Antibody swaps against a bacterioferritin-associated ferredoxin

The surface this antibody Fv covered was largely helical and rich in acidic side chains, and it ran out to the target's C-terminal tail. The target was bacterioferritin-associated ferredoxin from Oceanospirillaceae. All structures and binding outcomes here were computer predictions, not measurements.

The target sequence: MFVCICENITCSDVRDAVDQGARSVRDLNKELAVGSQCGKCVCAARKVMQEHIAESDFELAVPA

The starting design, our first lead: VH: EVQLVESGGGLVQPGGSLRLSCAASGFSISNSFIHWVRQSPGKGLEWVARIWVKHGVTRYADSVKGRFTISADTSKNTAYLQMNSLRAEDTAIYYCSRVGKRGPRGFAYWGQGTLVTVSS VL: DIQMTQSPILLSASVGDRVTITCRASQDVTYGVAWYQQRTNGSPRLLIYSASRLQSGVPSRFSGSRSGTDFTLTISSLQPEDEADYYCQQGYYLPPTFGAGTKVEIK

Predicted structure:
Amino acid sequence: MFVCICENITCSDVRDAVDQGARSVRDLNKELAVGSQCGKCVCAARKVMQEHIAESDFELAVPA
Amino acid sequence: EVQLVESGGGLVQPGGSLRLSCAASGFSISNSFIHWVRQSPGKGLEWVARIWVKHGVTRYADSVKGRFTISADTSKNTAYLQMNSLRAEDTAIYYCSRVGKRGPRGFAYWGQGTLVTVSS
Amino acid sequence: DIQMTQSPILLSASVGDRVTITCRASQDVTYGVAWYQQRTNGSPRLLIYSASRLQSGVPSRFSGSRSGTDFTLTISSLQPEDEADYYCQQGYYLPPTFGAGTKVEIK
């Protein structure tokens, strides 16, 4: 599913960036060009990132 | 079985260039993040560069930015580290390492390393 | 960049001893810490990821824990094959950064 058609960015792309250390919209801009051509997708990308960080922080806190 | 094999190391004078290769087998690099990490007696383990192969997005340590270029050739399933303007402090064993989209956290796969010596 | 301060630099212990190695992150990295073993002439080997999760194929005598920004690798009963260098690494933020290492020697 796309979070930004202008930049051709998917939800999976945002989650992958987070898994590799992205933690801010600035990080997403560096990795995926979020907001470089079009600012409309910044909120959507931030939301996907924030949700994935929260889910990932929970997973990291739970013992195997 | 997942394997990474580094090659291309050797002795080179300061200011010289080398290209390292990281040949991958047992997985496709096209969905991977490939990292180079180096190890020297003076600085220990130091992350050098990473490529997000799907998008061609690269990141570099400040110490090598502008001198090193990481790239990948998916048709050969191989990543490369082009090292230019080499300095004595670049002397190290260079490892490539893999983190996949859904692979284990941390660097679970390492090659055997290739030695780069920069000396007059 | 996140600094990982590892101690001790050198640890000498006997077979059967309980060994602990510590690592402090310069800021909060949650559980995003991994531990590696490196034997002489070998490549790093992942032991522990996510601060406390044991990598497949790693003996259960290895364990990891977190208290805030302090991380610990424990070997519950040191074996001769455990003589190696050990490194911590944070991967929560880019760039990933490593501790300076701990050499574990058998007396």

Numbering runs sequentially along each chain. Antibody residues carry VH or VL, and unlabelled residues are the target's.

Round 1. We began with VH p.Arg59Lys/VL p.Tyr92Leu. VH Arg59 had salt-bridged Glu31 near Lys30, while VL Tyr92 lay against Arg23, hydrogen-bonding to it through its backbone and also to Asp57. Taken together, the swaps appeared to disfavor predicted binding. The complex could not be placed reliably, leaving the cause open.

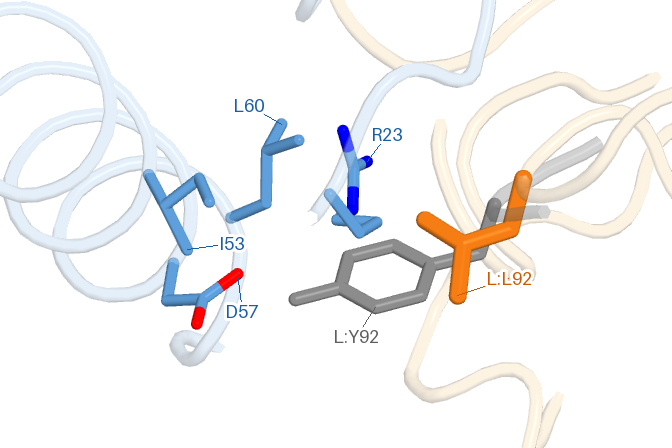
VL p.Tyr92Leu near Arg23, Ile53, Asp57 and Leu60, with the old side chain gray, the new one orange and the target blue. Throughout, dashed lines are the polar contacts of just the one model drawn; a bond that most other predictions lack is treated as absent in the text.

Round 2. Next we looked at VH p.His35Asp/VL p.Tyr92Val. VH His35 had grazed Gln20, and VL Tyr92 held Arg23 and Asp57. The predicted call was sharply reduced binding. No dependable pose emerged. Losing the ring and adding an acid near an acidic surface could each have hurt.

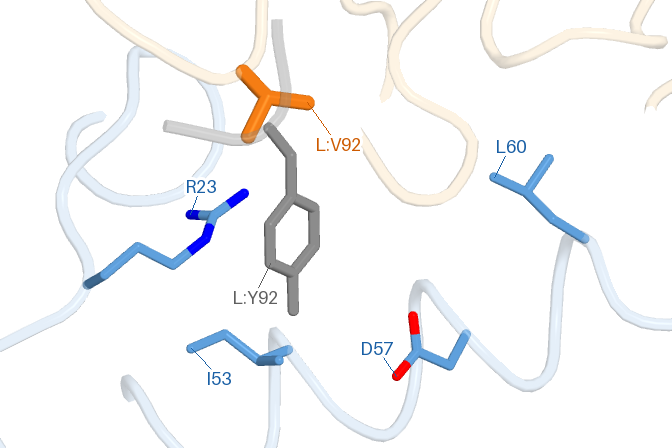
VL p.Tyr92Val with Arg23, Ile53, Asp57 and Leu60.

Round 3. In VH p.Val99Thr/VL p.Leu94Phe, both old residues had brushed Gln20, and VL Leu94 also Gly21 and Glu31. Predicted affinity rose above the current lead's, and this variant took over. VH Thr99 hydrogen-bonded to Gln20, and VL Phe94 rested on Gly21. VH His55 also settled against Asp13, and VH Pro104 against Gln20. A hydroxyl beside an amide and a ring over exposed backbone were both plausible contributors.

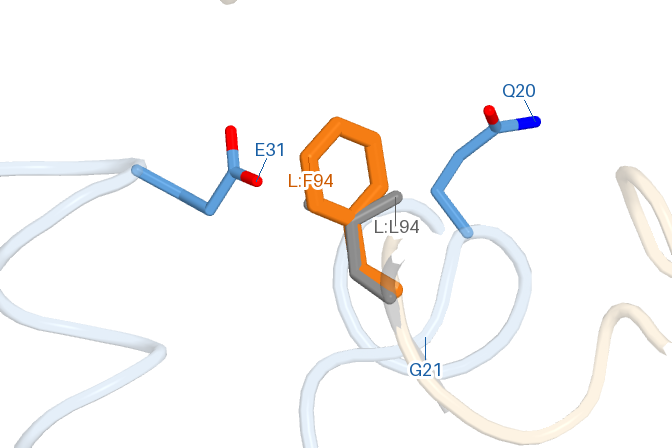
VL p.Leu94Phe with Gln20, Gly21 and Glu31.

Round 4. VH p.Phe33Tyr added a hydroxyl to a ring lying against Asp16 and Gln20. It was a predicted loss for binding. The tyrosine kept only Gln20. VH His35 lost a hydrogen bond to Gln20, VH Pro104 left that residue, and VH Arg105 left Leu60. Perhaps the hydroxyl unsettled its neighbors.

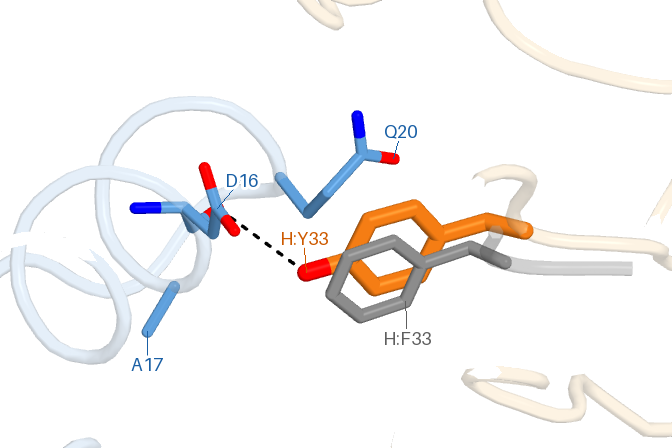
VH p.Phe33Tyr with Asp16, Ala17 and Gln20.

Round 5. Then came VH p.Gly103Glu/VL p.Tyr92Gly. VH Gly103 had skimmed Asp19 and Gln20, and VL Tyr92 lay along Arg23. As I read the prediction, binding suffered. VL Gly92 kept only the backbone hydrogen bond to Arg23, VH Glu103 found no lasting partner, and VH Pro104 and VH Arg105 again lost their contacts. The missing ring or repulsion from Asp19 might explain it.

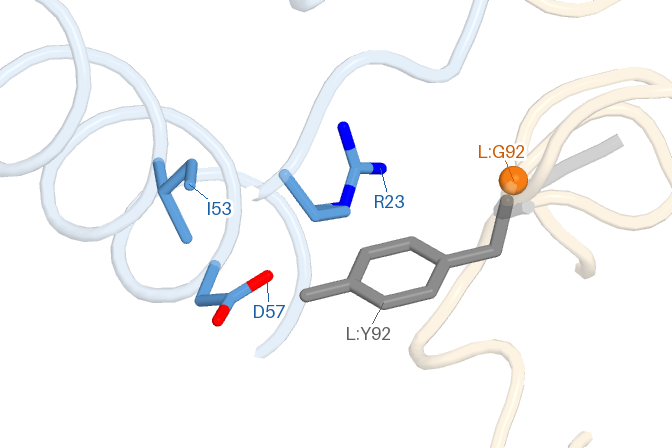
VL p.Tyr92Gly with Arg23, Ile53 and Asp57.

Round 6. VL p.Ser50Gly removed a side chain in faint contact with Leu60. Taken on its own, it appeared to favor predicted binding, and it was carried forward. The glycine hardly reached Leu60 either, but VL Arg53 now leaned on that leucine, and VL Thr30 met and hydrogen-bonded to Asp57. Making room probably let the neighbors close in.

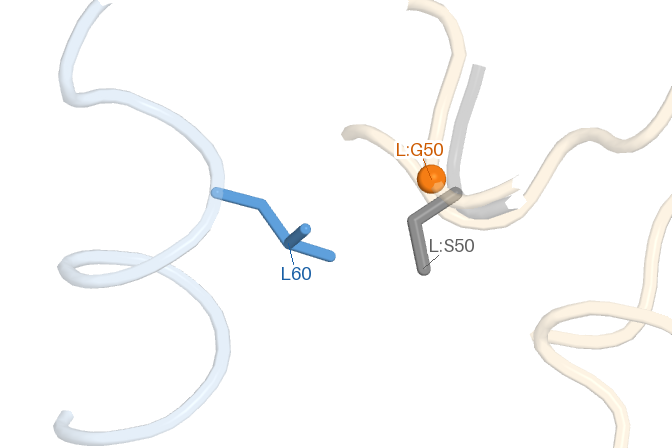
VL p.Ser50Gly beside Leu60.

Round 7. We looked at VH p.Phe33Thr/VL p.Tyr92Gln, replacing the ring on Asp16 and Gln20 and the ring on Arg23. The predicted call was much weaker binding. The binding geometry became uncertain, possibly because two broad contact surfaces went at once.

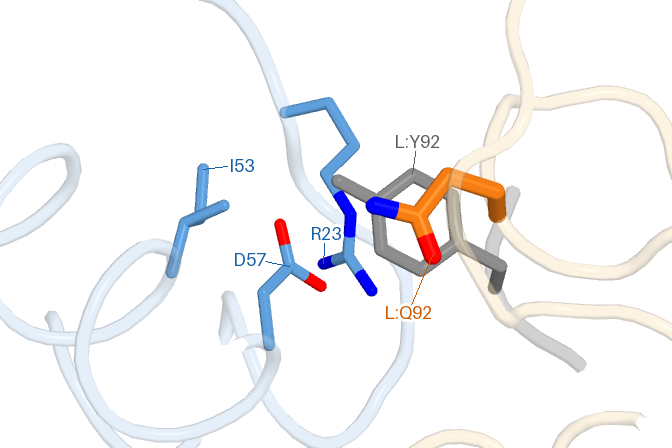
VL p.Tyr92Gln with Arg23, Ile53 and Asp57.

Round 8. The swaps were VH p.Arg102Gly/p.Pro104Leu/p.Arg105Leu/VL p.Thr30Ser. In that order, the old residues had salt-bridged Glu59, touched Gln20, touched Leu60, and both touched and hydrogen-bonded to Asp57. Predicted affinity climbed above the current lead's, and all four were kept. VH Leu104 now covered Leu60, while VH Leu105 lay against Gln20 and made a backbone-to-backbone hydrogen bond with Asp19. VH Gly102 had no regular partner, VL Ser30 kept the Asp57 bond, and VL Tyr92 regained its own. A better-seated CDR-H3 may have outweighed the lost salt bridge, though no swap was isolated.

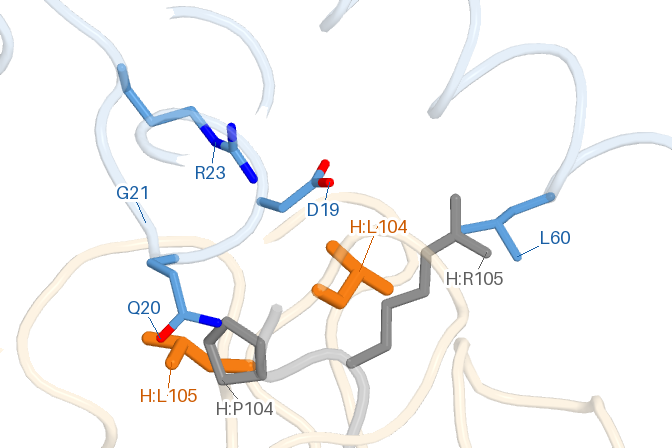
VH p.Arg105Leu/p.Pro104Leu with Asp19, Gln20, Arg23 and Leu60, the old binder overlaid on the new pose.

Round 9. VL p.Tyr92Phe removed the hydroxyl from the residue bridging Arg23 and Asp57. It was binding-neutral in the model, and the current lead stayed. Phenylalanine kept both Arg23 interactions but lost the Asp57 bond, suggesting that the hydroxyl added little.

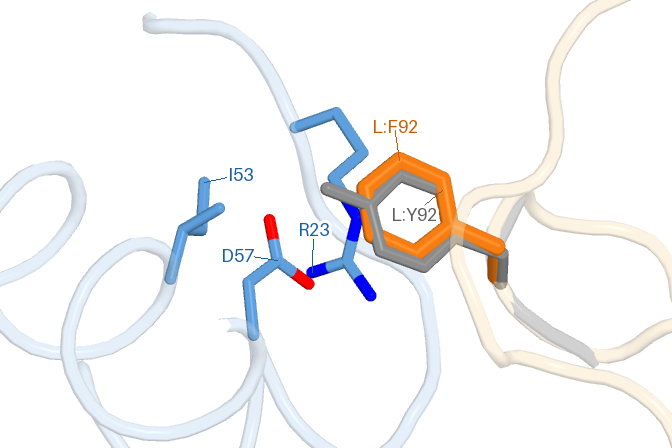
VL p.Tyr92Phe with Arg23, Ile53 and Asp57.

Round 10. VH p.Leu104Arg put a charge where leucine had covered Leu60. The way I saw it, this was a predicted non-event, and leucine remained. Arginine still reached Leu60 and salt-bridged Asp57, but it came close to Arg23. Attraction and repulsion may have cancelled.

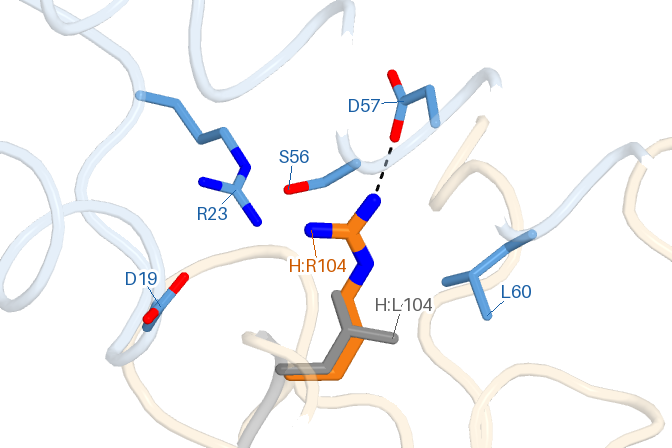
VH p.Leu104Arg with Asp19, Arg23, Asp57 and Leu60.

Round 11. Next was VH p.Arg50Lys/p.Leu105Asn/VL p.Tyr31Met/p.Tyr92Glu. The old residues had engaged, respectively, Glu31, Asp19 and Gln20, Leu60 and Ala61, and Arg23 and Asp57. Together, the swaps appeared to disfavor predicted binding strongly. With no trustworthy pose and several patches altered, no single cause stood out.

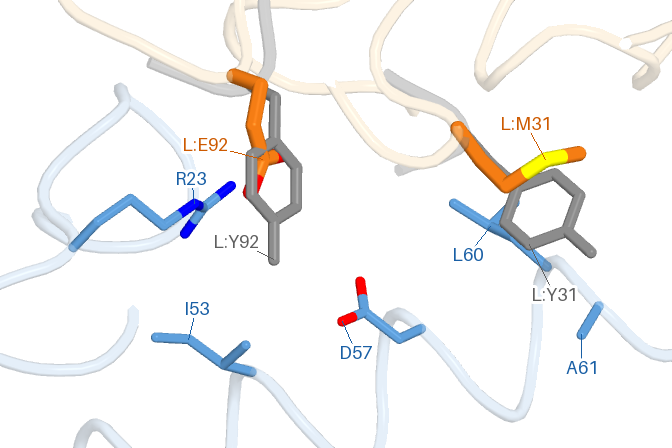
VL p.Tyr92Glu/p.Tyr31Met with Arg23, Asp57, Leu60 and Ala61, the variant overlaid on the earlier design's pose.

Round 12. We looked at VH p.Phe33Tyr/VL p.Tyr31Lys. VH Phe33 had covered Asp16 and Gln20, and VL Tyr31 Leu60 and Ala61. The predicted call was a steep drop in binding. VH Tyr33 kept both partners this time, while VL Lys31 held only Leu60. Lysine probably suited that nonpolar patch poorly, although the VH swap had already been unfavorable alone.

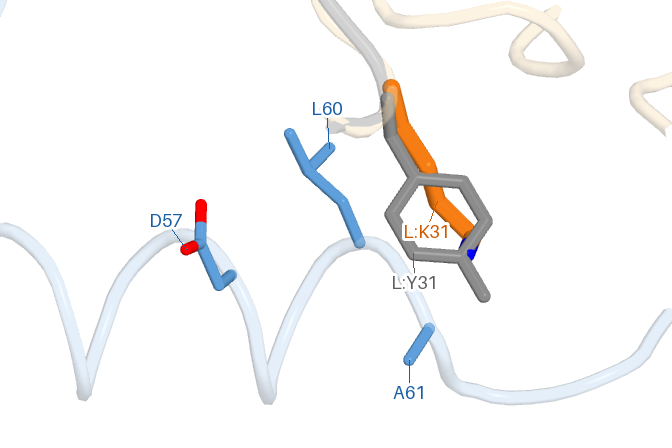
VL p.Tyr31Lys with Asp57, Leu60 and Ala61.

Round 13. In VH p.Arg59Pro/p.Leu105Gly/VL p.Ser30Met/p.Tyr92Phe, the old residues had held, respectively, Glu31, Asp19 and Gln20, Asp57, and Arg23 and Asp57. Predicted affinity sank far below the current lead's. Both new VH residues disengaged, VL Met30 merely grazed Asp57, and VL Phe92 kept Arg23. That last swap had been neutral alone, so the others likely mattered more, though both hydrogen bonds to Asp57 were now gone.

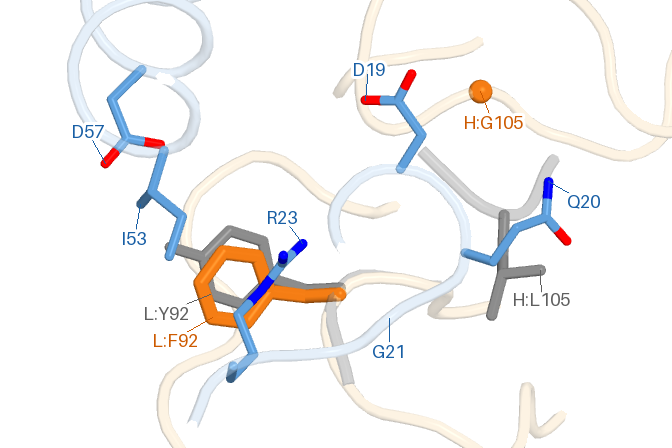
VL p.Tyr92Phe/VH p.Leu105Gly with Asp19, Gln20, Arg23 and Asp57.

Round 14. VL p.Gly50Ser restored serine where glycine had just brushed Leu60. This was a loss for modelled binding. Serine pressed against Leu60, but VL Arg53 lost its contact there, supporting the idea that this position served best as open space.

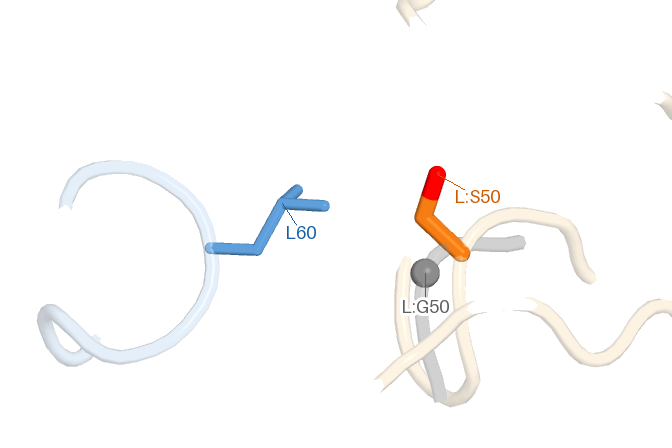
VL p.Gly50Ser beside Leu60.

Round 15. In VH p.Ser32Tyr/p.Leu105Arg, the serine had lacked a consistent partner, while the leucine held Asp19 and Gln20. To my eye, the prediction showed a loss for binding. Neither new residue engaged the target steadily, so giving up the leucine's contacts was the likelier cause.

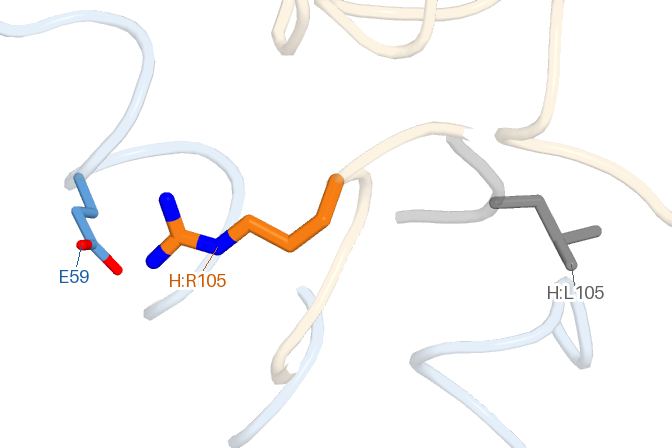
VH p.Leu105Arg with Glu59, the old binder overlaid on the new pose.

Round 16. We tried VH p.Trp52His/p.His55Asn/p.Leu104His/VL p.Tyr92Lys. VH Trp52 had spanned Asp13, Asp16, Ala17 and Leu32, and VH His55 had hydrogen-bonded to Asp13 and touched Leu32. VH Leu104 covered Leu60, and VL Tyr92 held Arg23 and Asp57. Taken together, these appeared to weaken predicted binding greatly. The model offered no reliable arrangement, perhaps because so much nonpolar contact was removed.

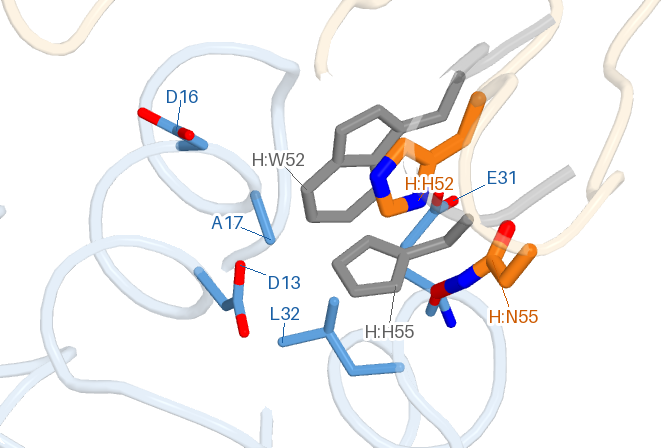
VH p.Trp52His/p.His55Asn with Asp13, Asp16, Ala17, Glu31 and Leu32.

The best design was therefore the one from round 8, which also carried the swaps of rounds 3 and 6. Its predicted binding was far better than at the start, and its interface was confidently modelled.

The final sequence: VH: EVQLVESGGGLVQPGGSLRLSCAASGFSISNSFIHWVRQSPGKGLEWVARIWVKHGVTRYADSVKGRFTISADTSKNTAYLQMNSLRAEDTAIYYCSRTGKGGLLGFAYWGQGTLVTVSS VL: DIQMTQSPILLSASVGDRVTITCRASQDVSYGVAWYQQRTNGSPRLLIYGASRLQSGVPSRFSGSRSGTDFTLTISSLQPEDEADYYCQQGYYFPPTFGAGTKVEIK

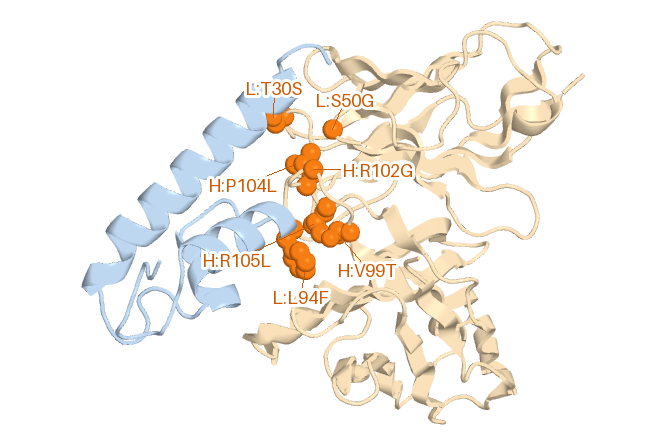
The final complex, with the target pale blue, the binder pale orange and the side chains that differ from the start as orange spheres.

So what did this target want? The predictions favored rings along its helices: tryptophan at VH 52 and phenylalanine at VH 33 around Asp16, tyrosine at VL 31 on Leu60 and Ala61, and tyrosine or phenylalanine at VL 92 on Arg23. The best design met Gln20 with hydrogen bonds from VH His35 and VH Thr99 and with leucine at VH 105, and covered Gly21 with VL Phe94. VH Arg50 and VH Arg59 paired with Glu31, VH Lys54 with Asp13, and VL Ser30 with Asp57. Many of these preferences rested on combined swaps or contacts alone.

Single swaps gave firmer guidance. The predictions favored glycine at VL 50, apparently letting VL Arg53 reach Leu60, and accepted leucine or arginine at VH 104. They argued against tyrosine at VH 33 and serine at VL 50 and, less directly, against giving up the rings or VH Leu105.